The target is a peptidase M41 domain-containing protein from Rhizobiaceae, possibly a single domain of the full protein. The site spans several helices, neighbouring strands and their connecting loops, and the binder is a nanobody.

Target sequence: MSESTTFDIAKSEAISDVALHEAAHALAALGHGIGVLYVNRSEVGLQSPDDLLERGRHHGAIATAYAITALAGHAAAPPTGLSKSDELLLEHAFFLGSWSDPHDELRRAFSVLAEDFVHSHRKEIEHLAGILDQRRSLKGAEIAEIFRRCGGDD

Starting nanobody: QVQLQESGGGLVQAGGSLRLSCTTSGFTLSDYSMSWFRQAPGEEREFVGEISRDGSKTRYADSVKGRFTISRDNAKNTFYLQMNSLKTEDTAVYYCARFGRIILSRYGSSPFDPWGQGTQVTVSS

Co-folded model of the target and the binder:
């Protein structure tokens, strides 16, 4: 199906903050090697860190990926804030990374990385968010296929 | 089928101790981090503590640090919450939870799945 119809809308102004929030979670996860099971305007389902550990990924790299992912929604759509589940995932990432340093400094550092990711991938995040606003849910395979077609360099 | 069952709750006086158990089945316990949560009436579930899959690391909410200890016995498919120096504020239903499939929800869903049924702890003054 062609995506280039005359019905295609000015995406940035029509795109809801909640869709930007969830799209950012999904893209940050995918961009850091975390599987995305599904995404919709209310939530995103992600691969477990235990699955990644079983595949031999280093616990510090996994922790960093989940920390950035947990903060990406807020970074993309600040009015939406951090959900309780985002906070819990971020705290689990600190635990998984075995970091004993003050969490405030680590949180600030990961917030900067999440903001940088969102800035660097703004167009992809907005594109996915626009799709989420028009559709109720996407599965991980659909997300990967969409980004292959859009960029070819994902 | 993945199952979690808490036990060991009851009535205890302030300053007392209680030990909760969480018996697991349907998965290899040693592959997962496990957590305790609690919920007082009219409140949201509150994180209590977490133990790493090999038991080498633990973390606790500030409200329980120094009083509660999480441990696990992977051979018995069980993990534990030892609660000492109990306060009336510790009164709640206590749940064990596996850190499983991650669900980030705008409406406050926990990234934990599954959860146990809960066991009541009541601390009297």
């Amino acid at each position: 199906m062609s995506e280039s119809t005359t019905f295609d809308i000015a995406k940035s102004e029509a795109i809801s903050d909640v869709a930007l929030h969830e799209a950012a979670h999904a893209l940050a996860a995918l961009g850091h090697g975390i599987g995305v099971l599904y995404v919709n305007r209310s939530e995103v389902g992600l691969q477990s860190p235990d699955d990644l550990l079983e595949r031999g990924r280093h616990h510090g790299a996994i922790a960093t990926a989940y920390a950035i992912t947990a903060l990406a929604g807020h970074a993309a759509a600040p009015p939406t804030g951090l959900s309780k589940s985002d906070e819990l995932l971020l705290e689990h990432a600190f635990f998984l990374g075995s970091w004993s340093d003050p969490h405030d400094e680590l949180r600030r550092a990961f917030s900067v990385l999440a903001e940088d990711f969102v800035h660097s991938h703004r167009k992809e995040i907005e594109h996915l968010a626009g799709i989420l606003d028009q559709r109720r849910s996407l599965k991980g395979a659909e997300i990967a296929e969409i980004f292959r077609r859009c960029g070819g360099d994902d | 089928q993945v199952q979690l069952q808490e036990s060991g709750g009851g009535l205890v006086q302030a300053g007392g101790s209680l030990r909760l158990s969480c018996t697991t089945s349907g998965f290899t316990l040693s592959d997962y981090s496990m957590s305790w949560f609690r919920q007082a009436p009219g409140e949201e579930r509150e994180f209590v503590g977490e133990i790493s899959r090999d038991g080498s690391k633990t973390r606790y909410a500030d409200s329980v640090k120094g009083r509660f200890t999480i441990s696990r016995d992977n051979a018995k498919n069980t993990f534990y919450l030892q609660m000492n120096s109990l306060k009336t504020e510790d009164t709640a239903v206590y749940y064990c939870a596996r850190f499983g499939r991650i669900i980030l929800s705008r409406y406050g869903s926990s990234p934990f799945d599954p959860w146990g049924q809960g066991t009541q702890v009541t601390v009297s003054s």

Every structure and binding effect described here is computed, with nothing measured. Residues are numbered sequentially along each chain, without an antibody numbering scheme. Every swap is in the nanobody, and each mutant is compared with the baseline, the best design so far.

Problem: What happens with Y32→K in CDR1 and G108→S in CDR3?

Solution: Predicted affinity rises, and this mutant becomes the baseline. Y32 only grazes target D50, whereas K32 forms a salt bridge with target E54. Position 108 stays at the fringe, near target K84. Nanobody F99 trades contact with target P49 for a backbone hydrogen bond to target S48. A positive charge plausibly suits the acidic patch, although this pair cannot separate the two swaps.

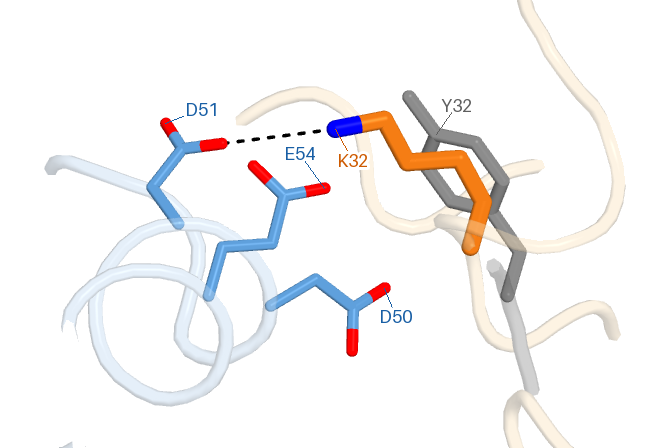
Y32→K is shown with the old side chain in gray, the new one in orange and target D50, D51 and E54 in blue. Here and below, any dashes link polar atoms that lie close in one sampled model; the description keeps to bonds found in a majority of the models.

Problem: How does S108→Y in CDR3 fare?

Solution: It is predicted to be tolerated, with no gain, so the baseline stays. Serine lightly touches target K84 and S85, and tyrosine just brushes the latter. The ring apparently finds little to rest against.

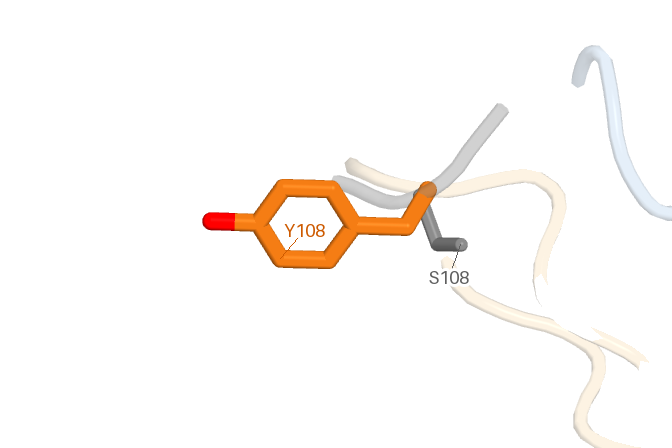
S108→Y is shown with no target residue close enough to draw.

Problem: What does R59→G in CDR2 do?

Solution: Predicted affinity falls sharply. Arginine lies against target E91 and F95, while glycine keeps only a faint touch on F95. A long, positive side chain can cover an aromatic ring and complement a nearby acid, and losing both roles probably explains the drop.

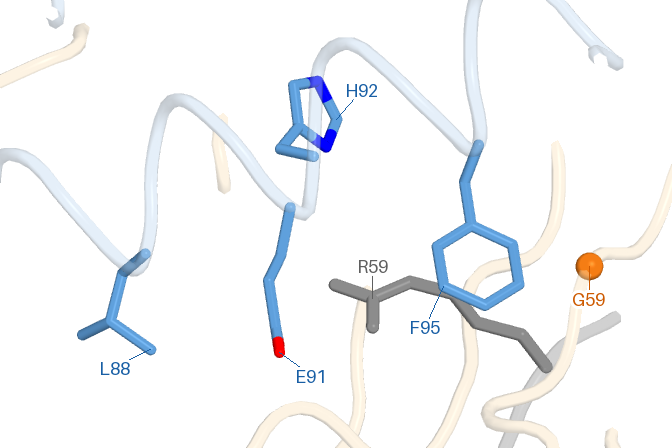
R59→G is shown with target L88, E91, H92 and F95.

Problem: What follows from S33→T in CDR1 together with R106→K in CDR3?

Solution: The predicted effect is neutral, and neither swap is kept. T33 retains the backbone hydrogen bond to target D50, adds another bond to it and meets target H92. K106 gives up arginine's contact with target V18 and backbone pairing with target S42, bonding instead to the backbone of target T80. Gains and losses may cancel, or both may be small.

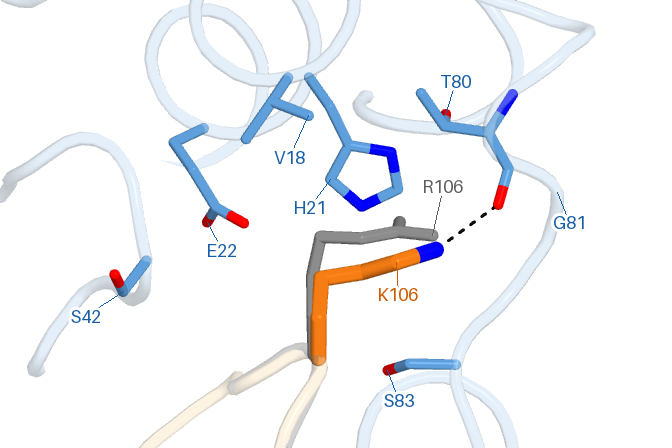
R106→K is shown with target residues including V18, S42 and T80.

Problem: Does S109→P in CDR3 change anything?

Solution: Predicted affinity holds about level, and serine stays. S109 rests against target K84, whereas proline only skims target K84, S85 and L88. The serine contact therefore seems to contribute little.

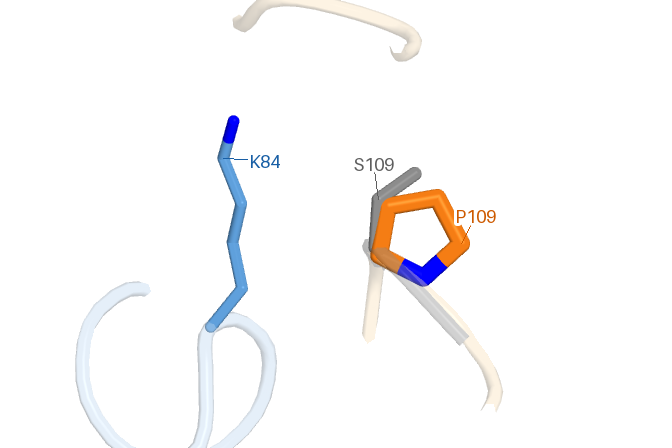
S109→P is shown beside target K84.

Problem: How do K32→Y in CDR1 and G100→D in CDR3 fare together?

Solution: The pair is predicted to impair binding. Tyrosine loses the lysine's salt bridge to target E54, although nanobody R53 gains one to that residue. Aspartate, like glycine, hardly reaches target S48. Losing the lysine is a plausible cause, but this mutant alone cannot establish that.

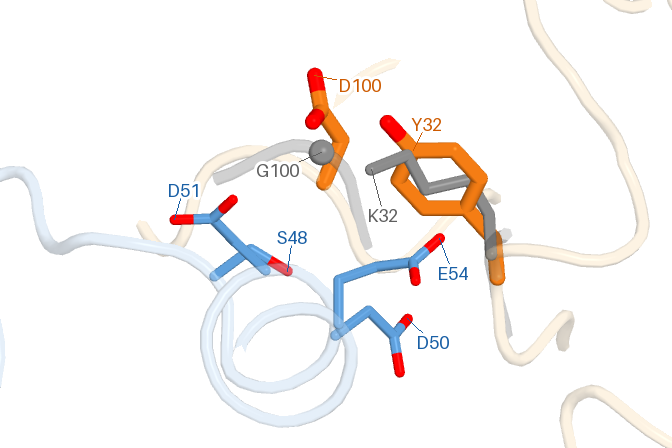
K32→Y and G100→D are shown with target S48, D50, D51 and E54.

Problem: What is the effect of R53→K in CDR2?

Solution: The swap is predicted to be tolerated, leaving the baseline as it is. Arginine sits against target D50 and L53, while lysine merely grazes the leucine. Keeping a positive charge near the acidic patch may be enough here.

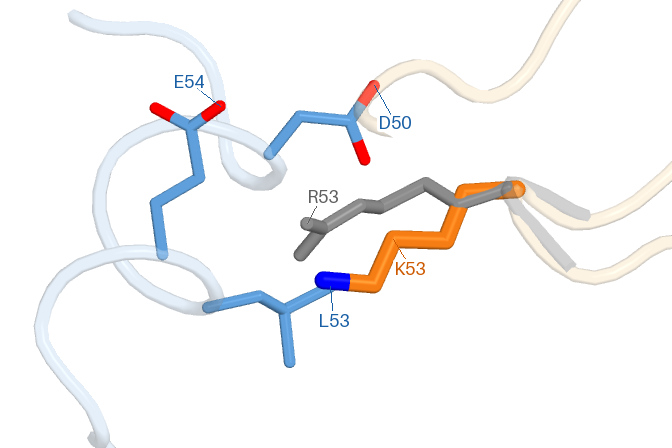
R53→K is shown with target D50, L53 and E54.

Problem: What happens with S33→N in CDR1?

Solution: Predicted affinity falls. Serine's backbone hydrogen bond to target D50 disappears, and asparagine makes only glancing contacts with target D50, H92, F95 and L96. The larger side chain may push the backbone out of bonding position.

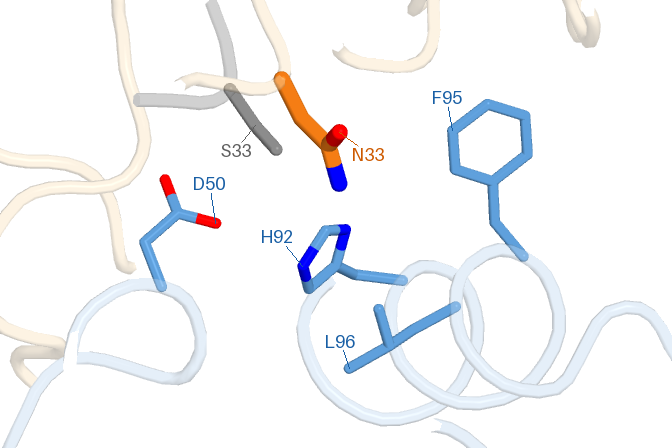
S33→N is shown with target D50, H92, F95 and L96.

Problem: What comes of R59→N in CDR2 plus R101→Y in CDR3?

Solution: The predicted effect is strongly negative. N59 still meets target F95 but no longer reaches target E91, while Y101 lies against target L37 as arginine does. The loss at position 59 echoes the glycine mutant and suggests that length and charge matter, though the swap at 101 may contribute.

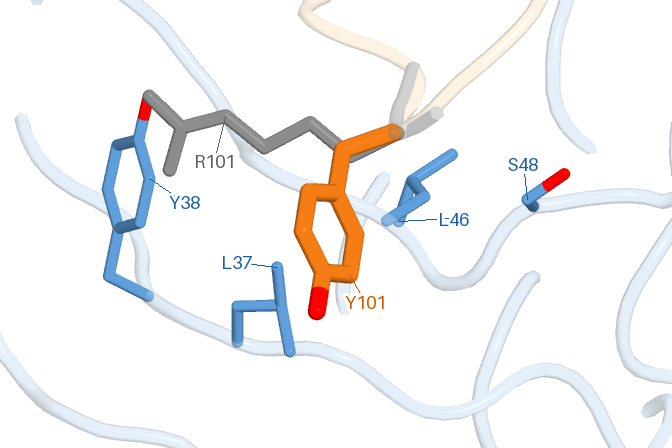
R101→Y is shown with target L37, Y38, L46 and S48.

Problem: How does P111→H in CDR3 fare?

Solution: It is predicted to be damaging. Proline nestles against target S85 and L88. Histidine keeps both contacts, adds target L89 and hydrogen-bonds to the backbone of target S85, so the contacts do not explain the result. Proline's rigidity may help hold the loop in shape.

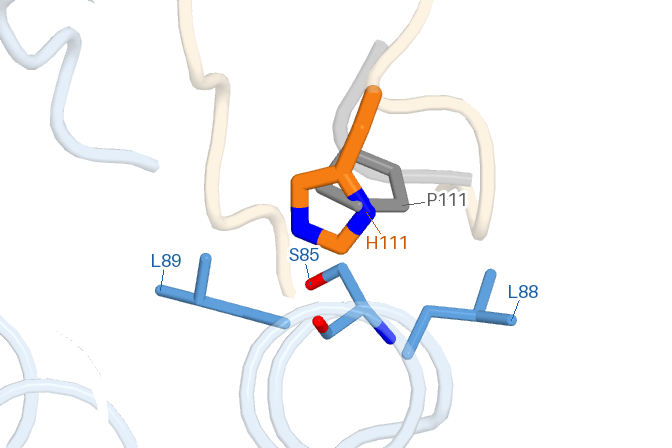
P111→H is shown with target S85, L88 and L89.

Problem: What does G100→D in CDR3 do alone?

Solution: It is predicted to improve binding and joins the baseline. Glycine brushes target S48, and aspartate brushes target S48 and D51, so direct contacts explain little. Elsewhere, nanobody P111 gains contact with target L89, and nanobody D31 no longer sits close to the like-charged target E54, suggesting a subtle repositioning. The earlier pairing with K32→Y differs from this mutant only at position 32, which points to the lost lysine as its problem.

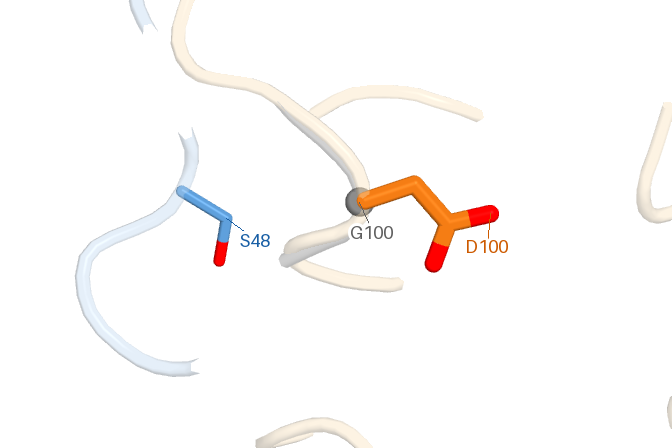
G100→D is shown beside target S48.

Problem: What happens when CDR1 takes both K32→Y and S33→Y?

Solution: Predicted affinity falls steeply. In this baseline, K32 rests on target D50 and forms a salt bridge with target D51, while S33 hydrogen-bonds to target D50. The tyrosines lose the bridge and the hydrogen bonds. Y33 does press against target D50, H92, F95 and L96, but this apparently cannot replace the polar interactions.

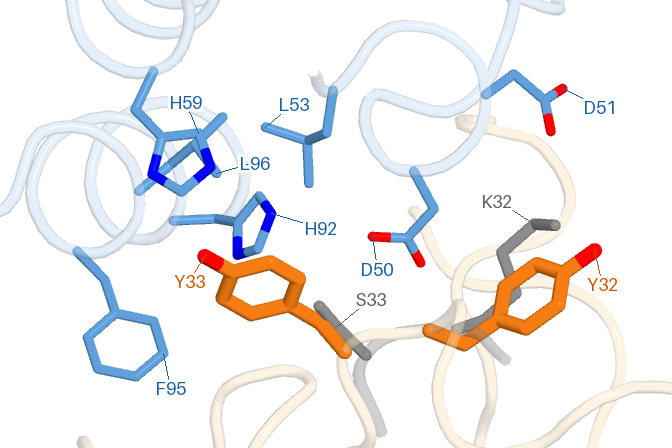
S33→Y and K32→Y are shown with target residues including D50, D51, H92 and F95.

Problem: What is the effect of I102→W in CDR3?

Solution: It is predicted to impair binding severely. Isoleucine fits among target L46, P49 and L89. Tryptophan keeps the backbone pairing with target L46 but trades side-chain contact there for target H92. Nanobody L104 and P111 also lose contacts, suggesting that the bulky ring displaces the loop.

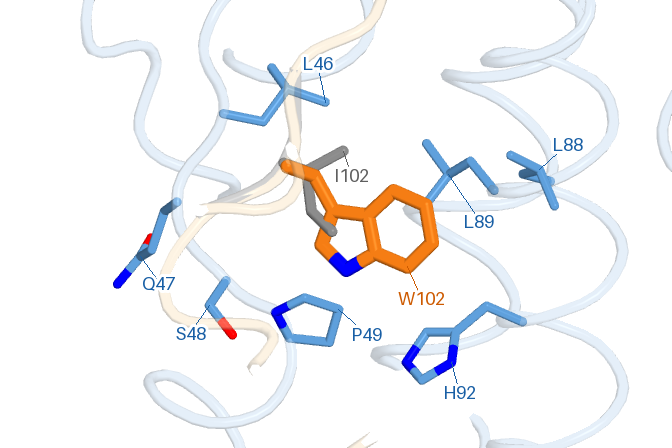
I102→W is shown with target residues including L46, P49, L89 and H92.

Problem: What follows from L104→H in CDR3?

Solution: This swap is predicted to be highly damaging. Leucine sits among target H25, V44, L46, S85 and L89. Histidine keeps the backbone pairing with target V44 and gains hydrogen bonds to target H25, S83 and D86, but loses packing against the valine and both leucines. A buried polar group must shed water, and the new bonds probably fail to repay that cost and the lost hydrophobic fit.

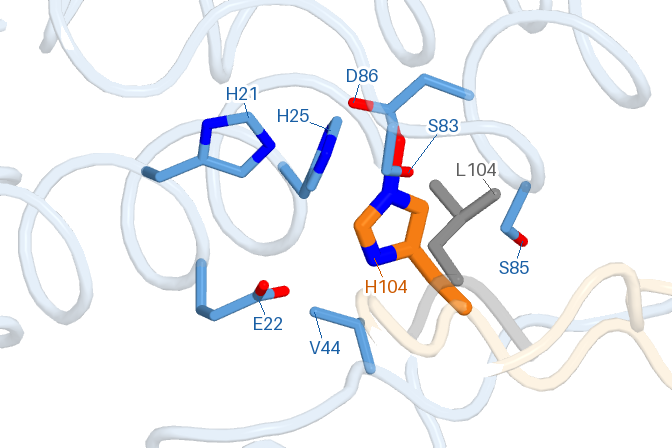
L104→H is shown with target residues including H25, V44, S83 and D86.

Problem: How does F99→P in CDR3 fare?

Solution: It is predicted to be advantageous and is carried forward. Proline keeps the backbone hydrogen bond to target S48 and loses phenylalanine's contact with target H92. The contacts do not account for the gain, but proline may restrict the base of CDR3 to a suitable shape.

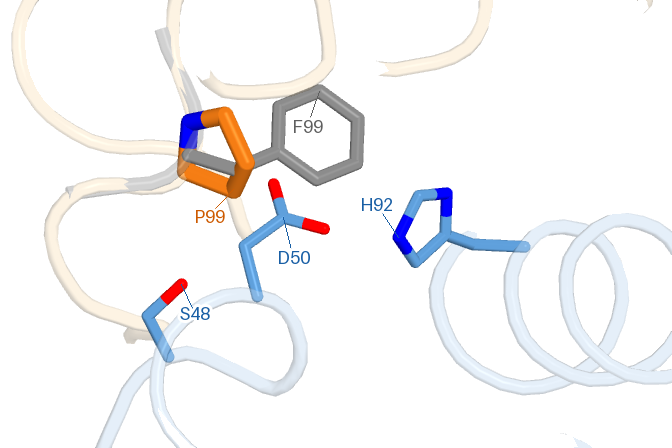
F99→P is shown with target S48, D50 and H92.

Problem: What does R53→K in CDR2 do on this baseline?

Solution: Predicted affinity is essentially unchanged, and arginine stays. This time both side chains lie against target D50 and L53. The two long, positive residues appear interchangeable in both backgrounds.

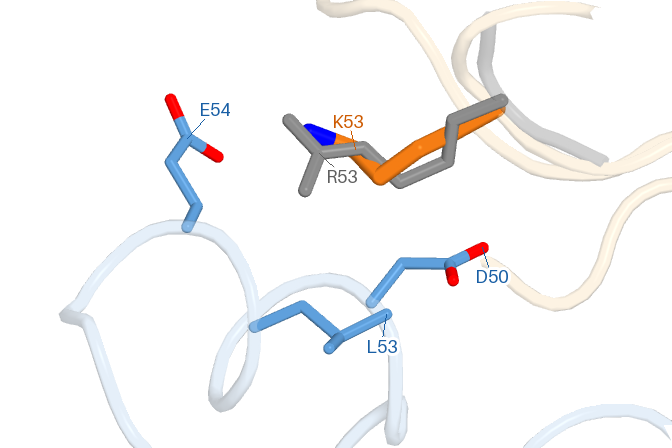
R53→K is shown near target D50, L53 and E54.

Problem: What comes of S33→Y in CDR1 with S108→T in CDR3?

Solution: The predicted effect is negative. Y33 meets target L53, H92, F95 and L96 but forfeits serine's hydrogen bonds to target D50. Threonine, like serine, only skims target K84 and S85. Position 33 is the likelier cause, since every mutant that loses its bonding there fares worse, though the tyrosine is never tested alone.

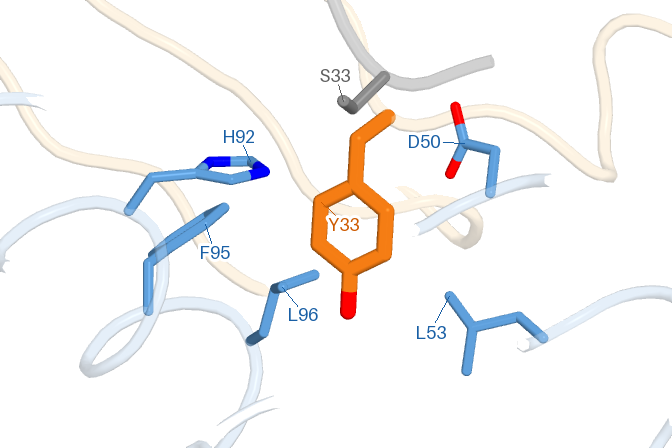
S33→Y is shown with target D50, L53, H92, F95 and L96.

The best design overall carries Y32→K, F99→P, G100→D and G108→S. Its predicted binding is far better than that of the starting nanobody, and its interface is modelled with confidence.

Final nanobody: QVQLQESGGGLVQAGGSLRLSCTTSGFTLSDKSMSWFRQAPGEEREFVGEISRDGSKTRYADSVKGRFTISRDNAKNTFYLQMNSLKTEDTAVYYCARPDRIILSRYSSSPFDPWGQGTQVTVSS

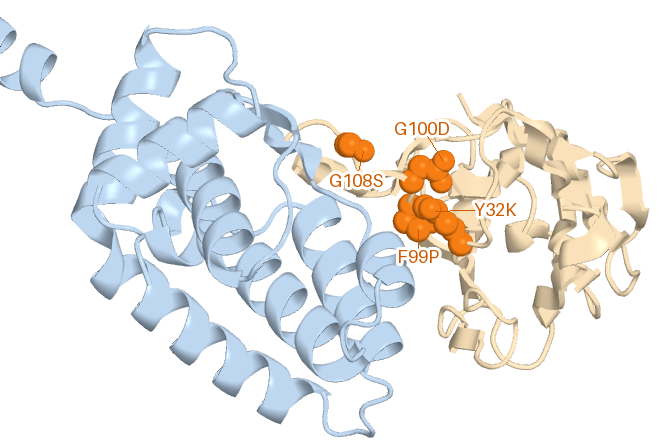
The final complex is shown with the target in pale blue, the nanobody in pale orange and the side chains that differ from the start as orange spheres.

The predictions favor a CDR3 that pairs its backbone with target S42, V44 and L46 and supplies aliphatic side chains at I102 and L104. They also favor proline at 99 and 111 and aspartate at 100, perhaps for their effects on loop shape.

At the acidic patch around target D50, D51 and E54, the preferred nanobody has lysine at 32 and a small hydroxyl-bearing residue at 33 that preserves hydrogen bonding. Either arginine or lysine serves at 53, while position 59 favors arginine reaching across target E91 and F95. Nanobody positions 108 and 109 appear more permissive.

The predictions argue against shortening R59, removing the charge at 32, placing bulky rings at 33 or 102, and putting histidine at 104 or 111. At this site, extra contacts and hydrogen bonds seem to count for less than matched charge, a snug hydrophobic fit and intact backbone bonding.